# An antibody Fv against a DUF960 protein

The starting design is an antibody Fv that sits across a helix and the N-terminal segment of its target, a DUF960 domain-containing protein from Bacillales.

Target sequence: MFEPNKLFYMTRAIAEELPVEHQQFIVQYILKHHQQLTDYLQIFEFYIEDDQQWFIQRQEEPERETTIFVELTTARPIERKVWIMDQVDHVMMLFPEDY

Starting design: VH: QVQLQQSGPRLVRPSQTLSLTCAISGDSITSDLVTWNWIRQSPSRGLEWLGYTAYYGEWYNDYAVSVKSRITVNPDTSRNQFTLQLNSVTPEDTALYYCARIDNLLSFDYWGQGTLVTVSS VL: QSALTQPASVSGSPGQSITISCTGTSSDIGGYNYVSWYQQHPDKAPKVLLYYNNQRASGVSSRFSGSKSGNTASLTISGLQAEDQADYHCSSGGWWTGTVFGGGTKLTVL

Modelled complex:
């Protein structure tokens, strides 16, 4: 799943609301770890701690999570949940409310 | 500083295979988060992406639909280089060929010097 | 793969501003937020100006700026200079997908 040569799409909401730097960190994570991703749904929960950007990456099957510090250079920290879904012939980045 | 040095023949006869080499210095062909690409340029079609090779724990390739049946892009880790092979060429394959890297900023940040390849009898 | 649409040529006088458009579809520019722009002088390889729609590459003048709305990306060059006379190319693509280029735009500085 999440093979590097799949087409990558995003919703209009992602394109308009999620800063490109945050999109980049999700994409980099997927590319580096795609061989260990076993669920078609990957969840990225951006949160702020001490004015610093973090995210929790998790999947449900099997259940696991990883906490990652995000070193931002241009964007401001945000609190937002983002989904990445493997839909067989493509990968989609979306907010949960876009589903 | 990353440098891409191209080599290969400048004249190829129709129906033969076009072969070009791109040697990499200042980076590794197995660097993650990058792809190693071939691009060609002609007055009639402008810049046209042809394909890449990339290492993400294993080797991946993707090719433009227009050449997919005839193209191969191969890495050579021992020489830190990658090659273009385009089979069954016609005069329409006459172009200036570039190799280029896509980086983690999703841009072609380093380009080879270009090789003008003429396909004619 | 479909080429992105750019005007074949644009012109401007020194000191003026010009804008070059790059129009695609929901499958490329509208579906990907990663538009790049390249400057190419005669007999030279293209050089990256902008990436991620509007981020300047290292050493690129702040006279170059980018924007994107819907299926159209734009490169704006302010304070035109003689050395800005070149071909300009847009592209759209992703980490593991192929790249599509625009047809290119010749900028003439009069």
């Amino acid at each position: 799943m999440f093979e590097p040569n799949k087409l990558f799409y995003m919703t209009r909401a992602i394109a308009e609301e999620l800063p490109v730097e945050h999109q980049q960190f999700i994409v980099q994570y997927i590319l580096k770890h795609h061989q260990q991703l076993t669920d078609y749904l990957q969840i990225f929960e951006f949160y702020i701690e001490d004015d610093q950007q973090w995210f929790i990456q998790r999947q449900e099957e099997p259940e696991r999570e990883t906490t990652i510090f995000v070193e931002l250079t241009t964007a401001r920290p945000i609190e937002r949940k983002v989904w990445i879904m493997d839909q067989v012939d493509h990968v989609m980045m979306l907010f949960p409310e876009d589903y | 500083q990353v440098q891409l040095q191209q080599s290969g023949p400048r004249l190829v006869r129709p129906s033969q295979t076009l072969s070009l080499t791109c040697a990499i210095s200042g980076d590794s062909i197995t660097s993650d988060l990058v792809t190693w690409n071939w691009i060609r340029q002609s007055p009639s079609r402008g810049l046209e992406w042809l394909g890449y090779t990339a290492y993400y724990g294993e080797w991946y390739n993707d090719y433009a639909v227009s050449v997919k049946s005839r193209i191969t892009v191969n890495p050579d880790t021992s020489r830190n280089q990658f090659t273009l092979q385009l089979n069954s060429v016609t005069p329409e394959d006459t172009a200036l060929y570039y190799c280029a890297r896509i980086d983690n900023l999703l841009s072609f940040d380093y380009w080879g010097q270009g090789t003008l390849v003429t396909v004619s009898s | 793969q479909s080429a992105l649409t750019q005007p074949a040529s644009v012109s401007g006088s020194p000191g003026q501003s010009i804008t070059i458009s790059c129009t695609g579809t929901s499958s490329d520019i509208g579906g990907y937020n990663y538009v790049s722009w390249y400057q190419q002088h005669p007999d030279k390889a293209p050089k990256v100006l902008l990436y991620y729609n509007n981020q300047r590459a290292s050493g690129v003048s702040s006279r170059f700026s980018g924007s994107k709305s819907g299926n159209t990306a734009s490169l704006t060059i302010s304070g035109l200079q003689a050395e800005d006379q070149a071909d300009y190319h847009c592209s759209s693509g992703g980490w593991w997908t192929g790249t599509v280029f625009g047809g290119g735009t010749k900028l003439t500085v009069l």

Both the structures and the changes in binding are computed, not measured. Binder residues carry H: or L: for the heavy or light chain, and target residues have no prefix. Numbering is sequential along each chain and follows no antibody scheme.

On the light chain, L:Y34 and L:Y52 rest against V20 and hydrogen-bond to Q23 and Q24, respectively. L:W95 meets V27, and L:T97 meets L7. L:W96 lies between the N-terminal segment and the helix residues V27 and L31, hydrogen-bonding to the backbone of P4 and K6. On the heavy chain, H:L33 covers Q28 and L31, while H:Y56 and H:Y60 each engage P4 and H34.

Each mutant is made from the best design so far, called the parent, and compared with it.

## The light chain along the helix

The edit L:W95I, in CDR-L3, is predicted to impair binding. The tryptophan lies against V27, whereas the isoleucine mutant cannot be placed reliably on the target. Hydrophobicity alone seems a poor substitute for the broad indole ring, and the parent stays.

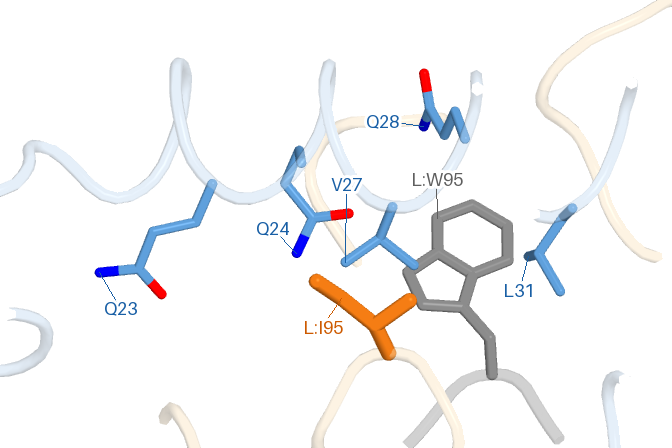
L:W95I near Q23, Q24, V27, Q28 and L31, with the old side chain gray, the new one orange and target residues blue. Each close-up shows one of several predicted models, with close polar atoms joined by dashes; a bond that most other predictions lack is treated as absent in the text.

In CDR-L1, L:Y34E is computed to be unfavorable. Tyrosine offers a ring to V20 and a hydrogen bond to Q23. The mutant's pose is uncertain, but a shorter, charged side chain would plausibly make a poor neighbor for valine. The tyrosine is retained.

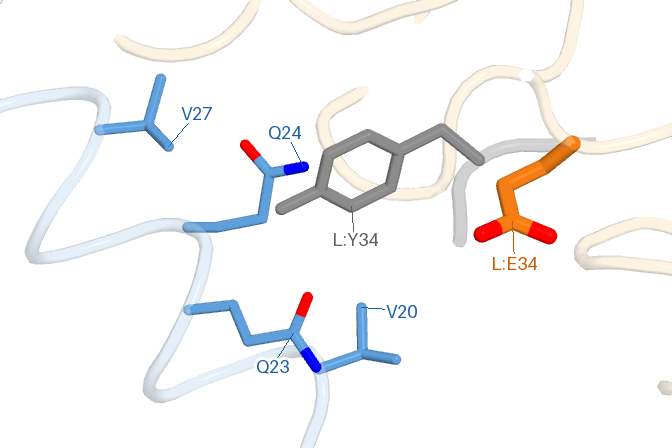
L:Y34E beside the helix residues V20, Q23, Q24 and V27.

## CDR-H2 and the surrounding loops

Together, H:L33Q and H:Y60T are expected to hurt. In the parent, the leucine covers Q28 and L31 and the tyrosine spans P4 and H34; the mutant has no dependable placement. Both edits give up nonpolar surface, which may be the cause, although their effects cannot be separated. Neither is kept.

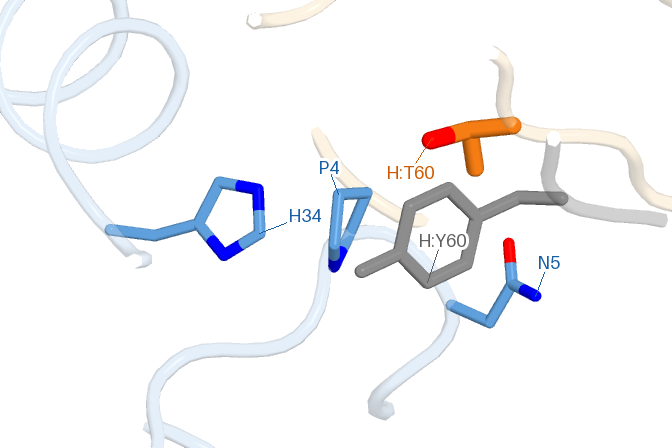
H:Y60T with P4, N5 and H34 of the target.

The mutant carrying H:G57S and L:Y52K is inferior by the score and is set aside. H:G57 has no consistent target contact, while L:Y52 engages V20 and Q24. Lysine may be unable to replace the ring there, or serine may disturb the heavy-chain loop. With the pose unresolved, both remain possible.

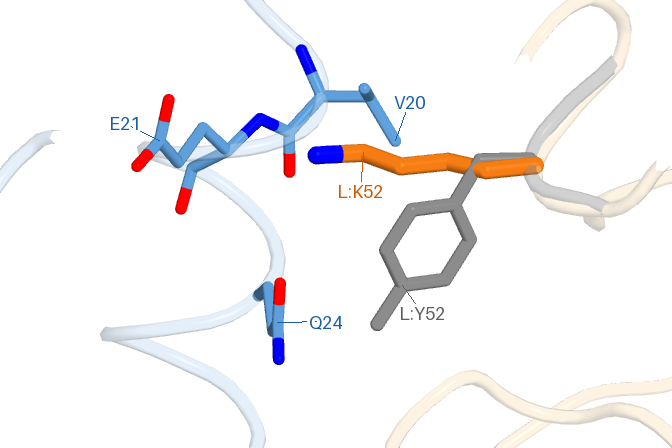
L:Y52K near V20, E21 and Q24, with the mutant laid onto the parent's pose.

Combining H:E58D with H:L105N is predicted to improve binding, and this mutant becomes the parent. Both positions are peripheral: before and after the edits, H:58 only grazes Q35 and H:105, in CDR-H3, only grazes Q24. One acid is shortened and one nonpolar side chain turns polar, but the contacts do not explain the gain.

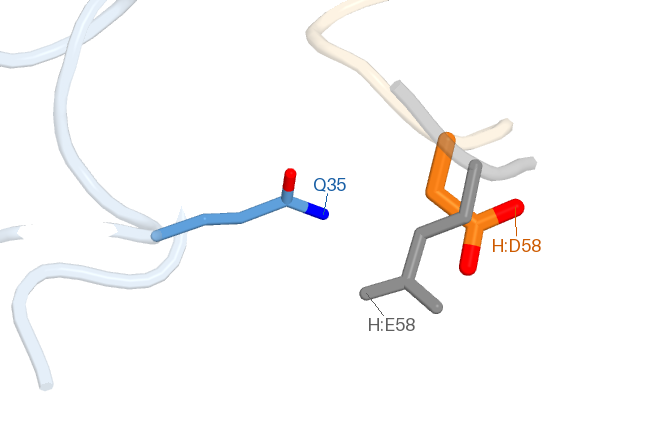
H:E58D next to the target's Q35.

H:Y56F leaves predicted binding about the same, so the parent stands. Phenylalanine keeps the contact with P4 and the backbone hydrogen bond to H34, which suggests that the hydroxyl contributes little. Contact with L31 drops out, as does the bond from L:W96 to the K6 backbone, without an evident net cost.

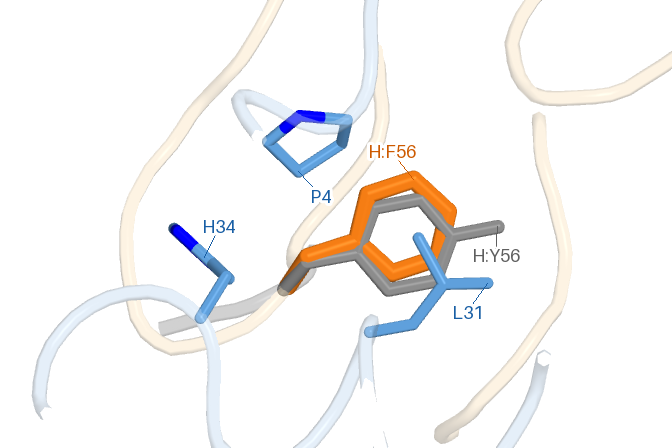
H:Y56F among P4, L31 and H34.

The pair H:Y56G and L:W96T is predicted to destabilize the complex severely and is discarded. In the parent, H:Y56 touches P4 and L31, and L:W96 is surrounded by P4, N5, K6, F8, V27, I30 and L31. No convincing pose emerges for the mutant. Removing both rings probably empties much of the space between the N-terminal segment and the helix, though each edit's share is unknown.

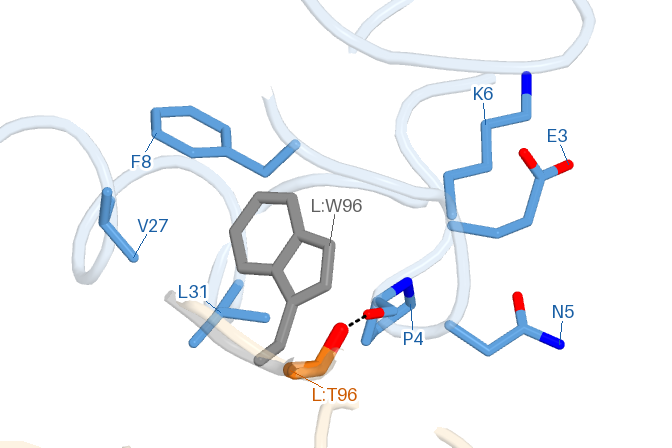
L:W96T with E3 through K6, F8, V27 and L31.

H:G57D with L:Y52T is computed to be unfavorable, and the parent is unchanged. Threonine still reaches V20 but lacks the tyrosine's hydrogen bond to Q24. The aspartate brushes K32, where glycine brushed Q35. Contacts also shift elsewhere: H:Y60 gains a hydrogen bond to Q35, H:D62 meets N5 and L:W95 trades F8 for L31, while the backbone bonds linking H:Y56 to H34 and L:W96 to K6 disappear. The cost may therefore be spread across the interface.

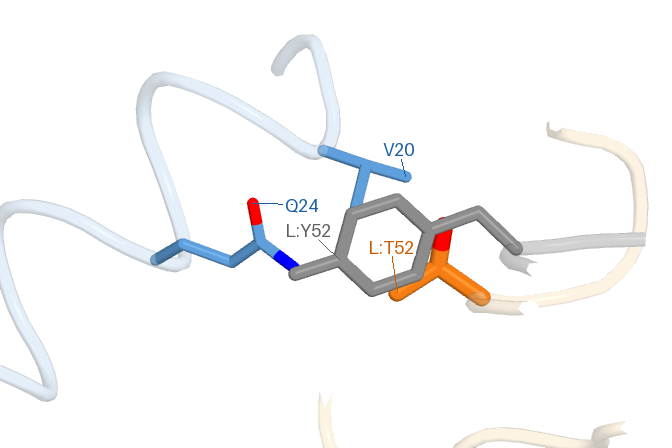
L:Y52T beside V20 and Q24.

## CDR-H3 and the helix face

In CDR-H3, H:N104L is predicted to stabilize the complex, and it is carried forward. Asparagine only skims Q24 and Q28, whereas leucine settles against both. Glutamine has methylene groups beneath its polar tip, which likely explains why a nonpolar partner suits this patch. H:L33 also gains contact with K32, although L:W96 loses its N5 contact and its bond to the K6 backbone.

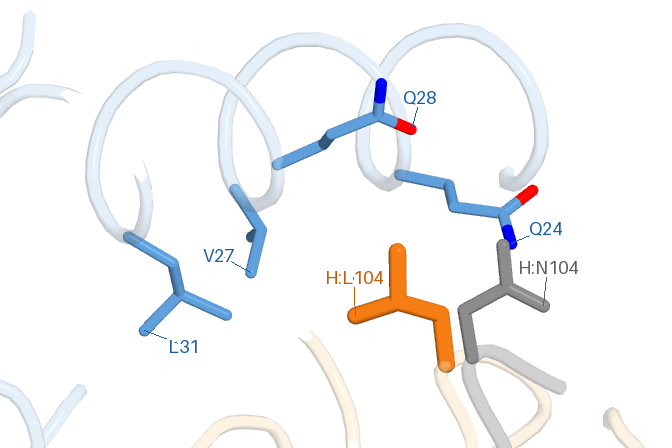
H:N104L facing Q24, V27, Q28 and L31.

Making H:G57Q and L:W95S together is expected to hurt badly. H:G57 hardly reaches Q35, but in this parent L:W95 contacts F8, Q23, Q24 and V27 and hydrogen-bonds to Q23. The mutant cannot be positioned with any certainty. Loss of the indole is the likelier cause, given L:W95I, but the glutamine may contribute. Both edits are dropped.

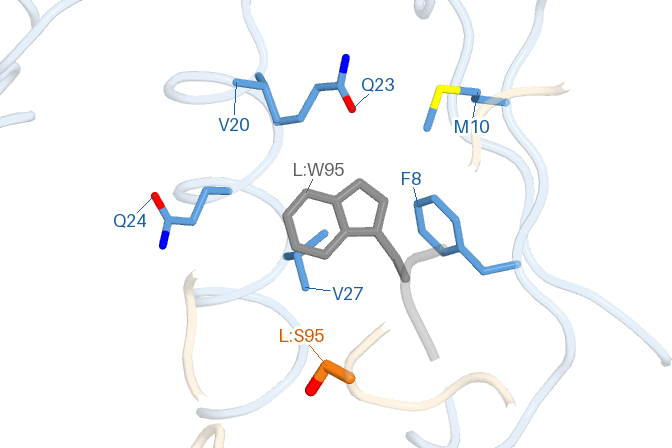
L:W95S near F8, M10, V20, Q23, Q24 and V27, with the mutant superimposed on the parent's pose.

Tried on the present parent, H:Y56F is essentially neutral by the score and is not adopted. This time the ring holds both P4 and L31, the backbone bond to H34 persists, and H:D32 gains a salt bridge with K32. The hydroxyl again looks dispensable, and the added salt bridge brings no clear predicted benefit.

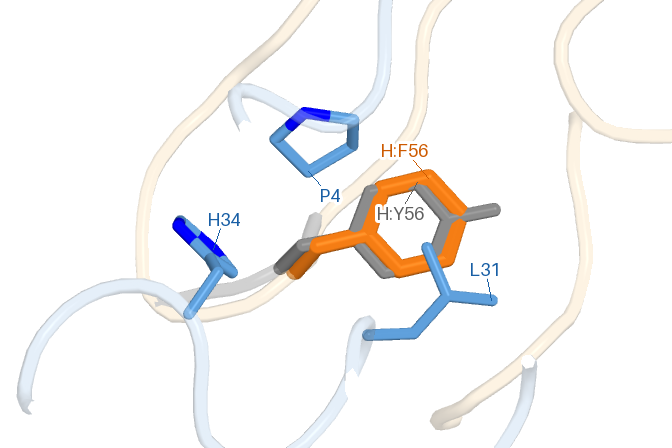
H:Y56F shown with P4, L31 and H34.

## CDR-L3 and the target strand

The light-chain edits L:N33G and L:G94L are together expected to help, and both pass into the parent. L:33 makes no lasting target contact as either residue. At L:94, leucine reaches the strand residues F8 and M10, which glycine did not engage. Nearby, L:W95 adds V20 and L:W96 recovers N5 and the K6 backbone bond, while L:Y32 loses a hydrogen bond to R12. Covering the hydrophobic strand is the most direct explanation, but glycine at L:33 could also matter through loop shape.

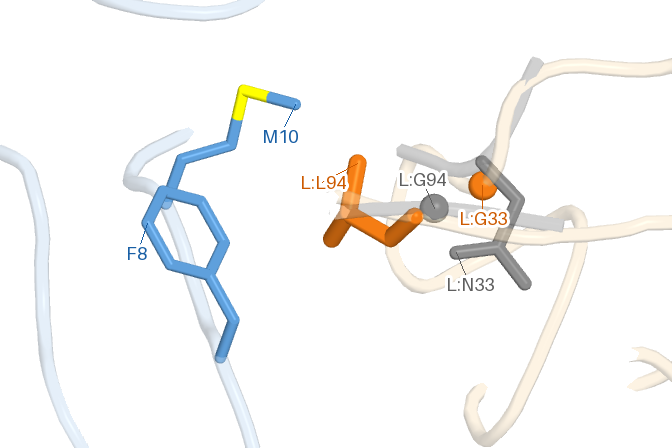
L:G94L and L:N33G with the target's F8 and M10.

L:W95M is computed to be strongly unfavorable, so the tryptophan stays. Methionine retains F8 and V27 but gives up V20, Q23 and Q24, including the hydrogen bond to Q23. The neighboring L:L94 also comes away from F8 and M10. The rigid indole appears both to bridge strand and helix and to hold its neighbor in position.

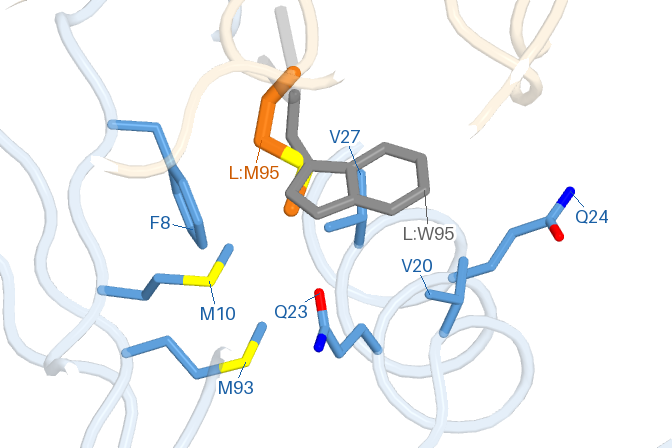
L:W95M amid F8, M10, V20, Q23, Q24, V27 and M93.

## The flanks of the site

H:L33W combined with H:L104Q is far inferior by the score, and neither edit is taken up. The parent's leucines share Q28, with H:L33 extending to L31 and H:L104 to Q24. The mutant's placement is unreliable. Tryptophan may be too bulky here, and glutamine returns an amide to a position where leucine outperformed asparagine in the prediction; either could be responsible.

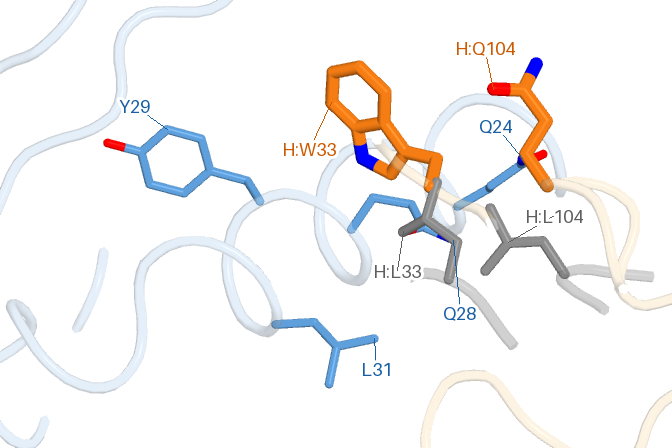
H:L33W and H:L104Q along Q24, Q28, Y29 and L31.

In CDR-H2, H:Y60S is predicted to impair binding greatly. Tyrosine lies against E3, P4 and H34, while serine makes only glancing contact with P4 and N5. Both carry a hydroxyl, so the ring's reach and surface are probably what count. The parent keeps its tyrosine.

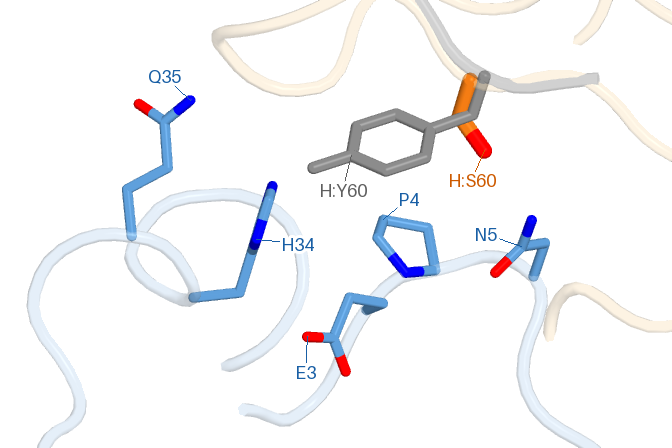
H:Y60S with E3, P4, N5, H34 and Q35.

The mutant with L:Y52Q and L:L94E is predicted to destabilize the complex substantially and does not replace the parent. Glutamine preserves the contact with V20, but glutamate loses M10 and scarcely meets F8. In addition, H:L104 leaves Q24, and L:W95 loses V20 and its hydrogen bond to Q23. A charge against the hydrophobic strand is the likely problem, although L:Y52Q is not tested alone.

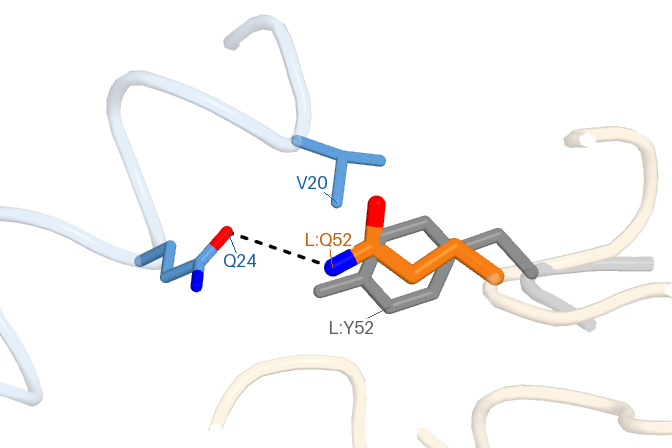
L:Y52Q next to V20 and Q24.

## The whole interface

The best design carries H:E58D, H:N104L, H:L105N, L:N33G and L:G94L. It is far superior to the start by the score, and its interface is predicted with confidence.

Final design: VH: QVQLQQSGPRLVRPSQTLSLTCAISGDSITSDLVTWNWIRQSPSRGLEWLGYTAYYGDWYNDYAVSVKSRITVNPDTSRNQFTLQLNSVTPEDTALYYCARIDLNLSFDYWGQGTLVTVSS VL: QSALTQPASVSGSPGQSITISCTGTSSDIGGYGYVSWYQQHPDKAPKVLLYYNNQRASGVSSRFSGSKSGNTASLTISGLQAEDQADYHCSSGLWWTGTVFGGGTKLTVL

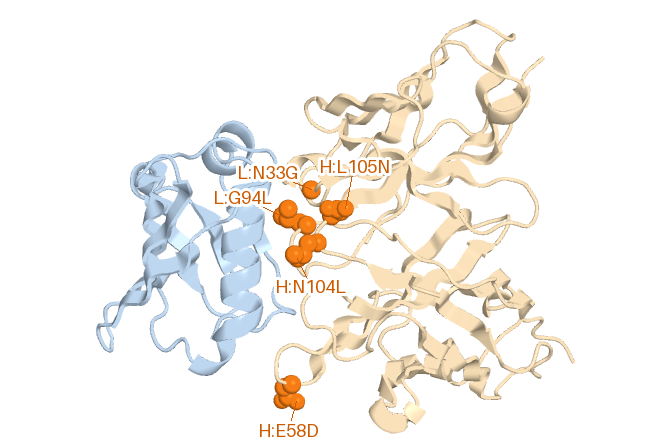
The final complex, with the target pale blue, the binder pale orange and the side chains that differ from the start as orange spheres.

The predictions favor a large hydrophobic center in CDR-L3. Tryptophan at L:95 spans F8 and the helix from V20 to V27, and neither isoleucine nor methionine replaces it. Tryptophan at L:96 joins the N-terminal segment to V27, I30 and L31, and leucine at L:94 covers F8 and M10, though both of these positions are tested only in paired edits.

Around that center, the modelled interface prefers leucine at H:104 against Q24 and Q28, tyrosine at H:60 across P4 and H34, and tyrosine at L:34 against V20 and Q23. Paired edits give more tentative support to leucine at H:33 and tyrosine at L:52. At H:56, tyrosine and phenylalanine serve about equally.

The predictions argue against shrinking the contacting aromatics, placing charges beside V20 or the F8 and M10 patch, and exchanging the contacting leucines for polar residues. They favor keeping the aromatic core and extending nonpolar contact from adjacent positions that do not yet fully reach the target.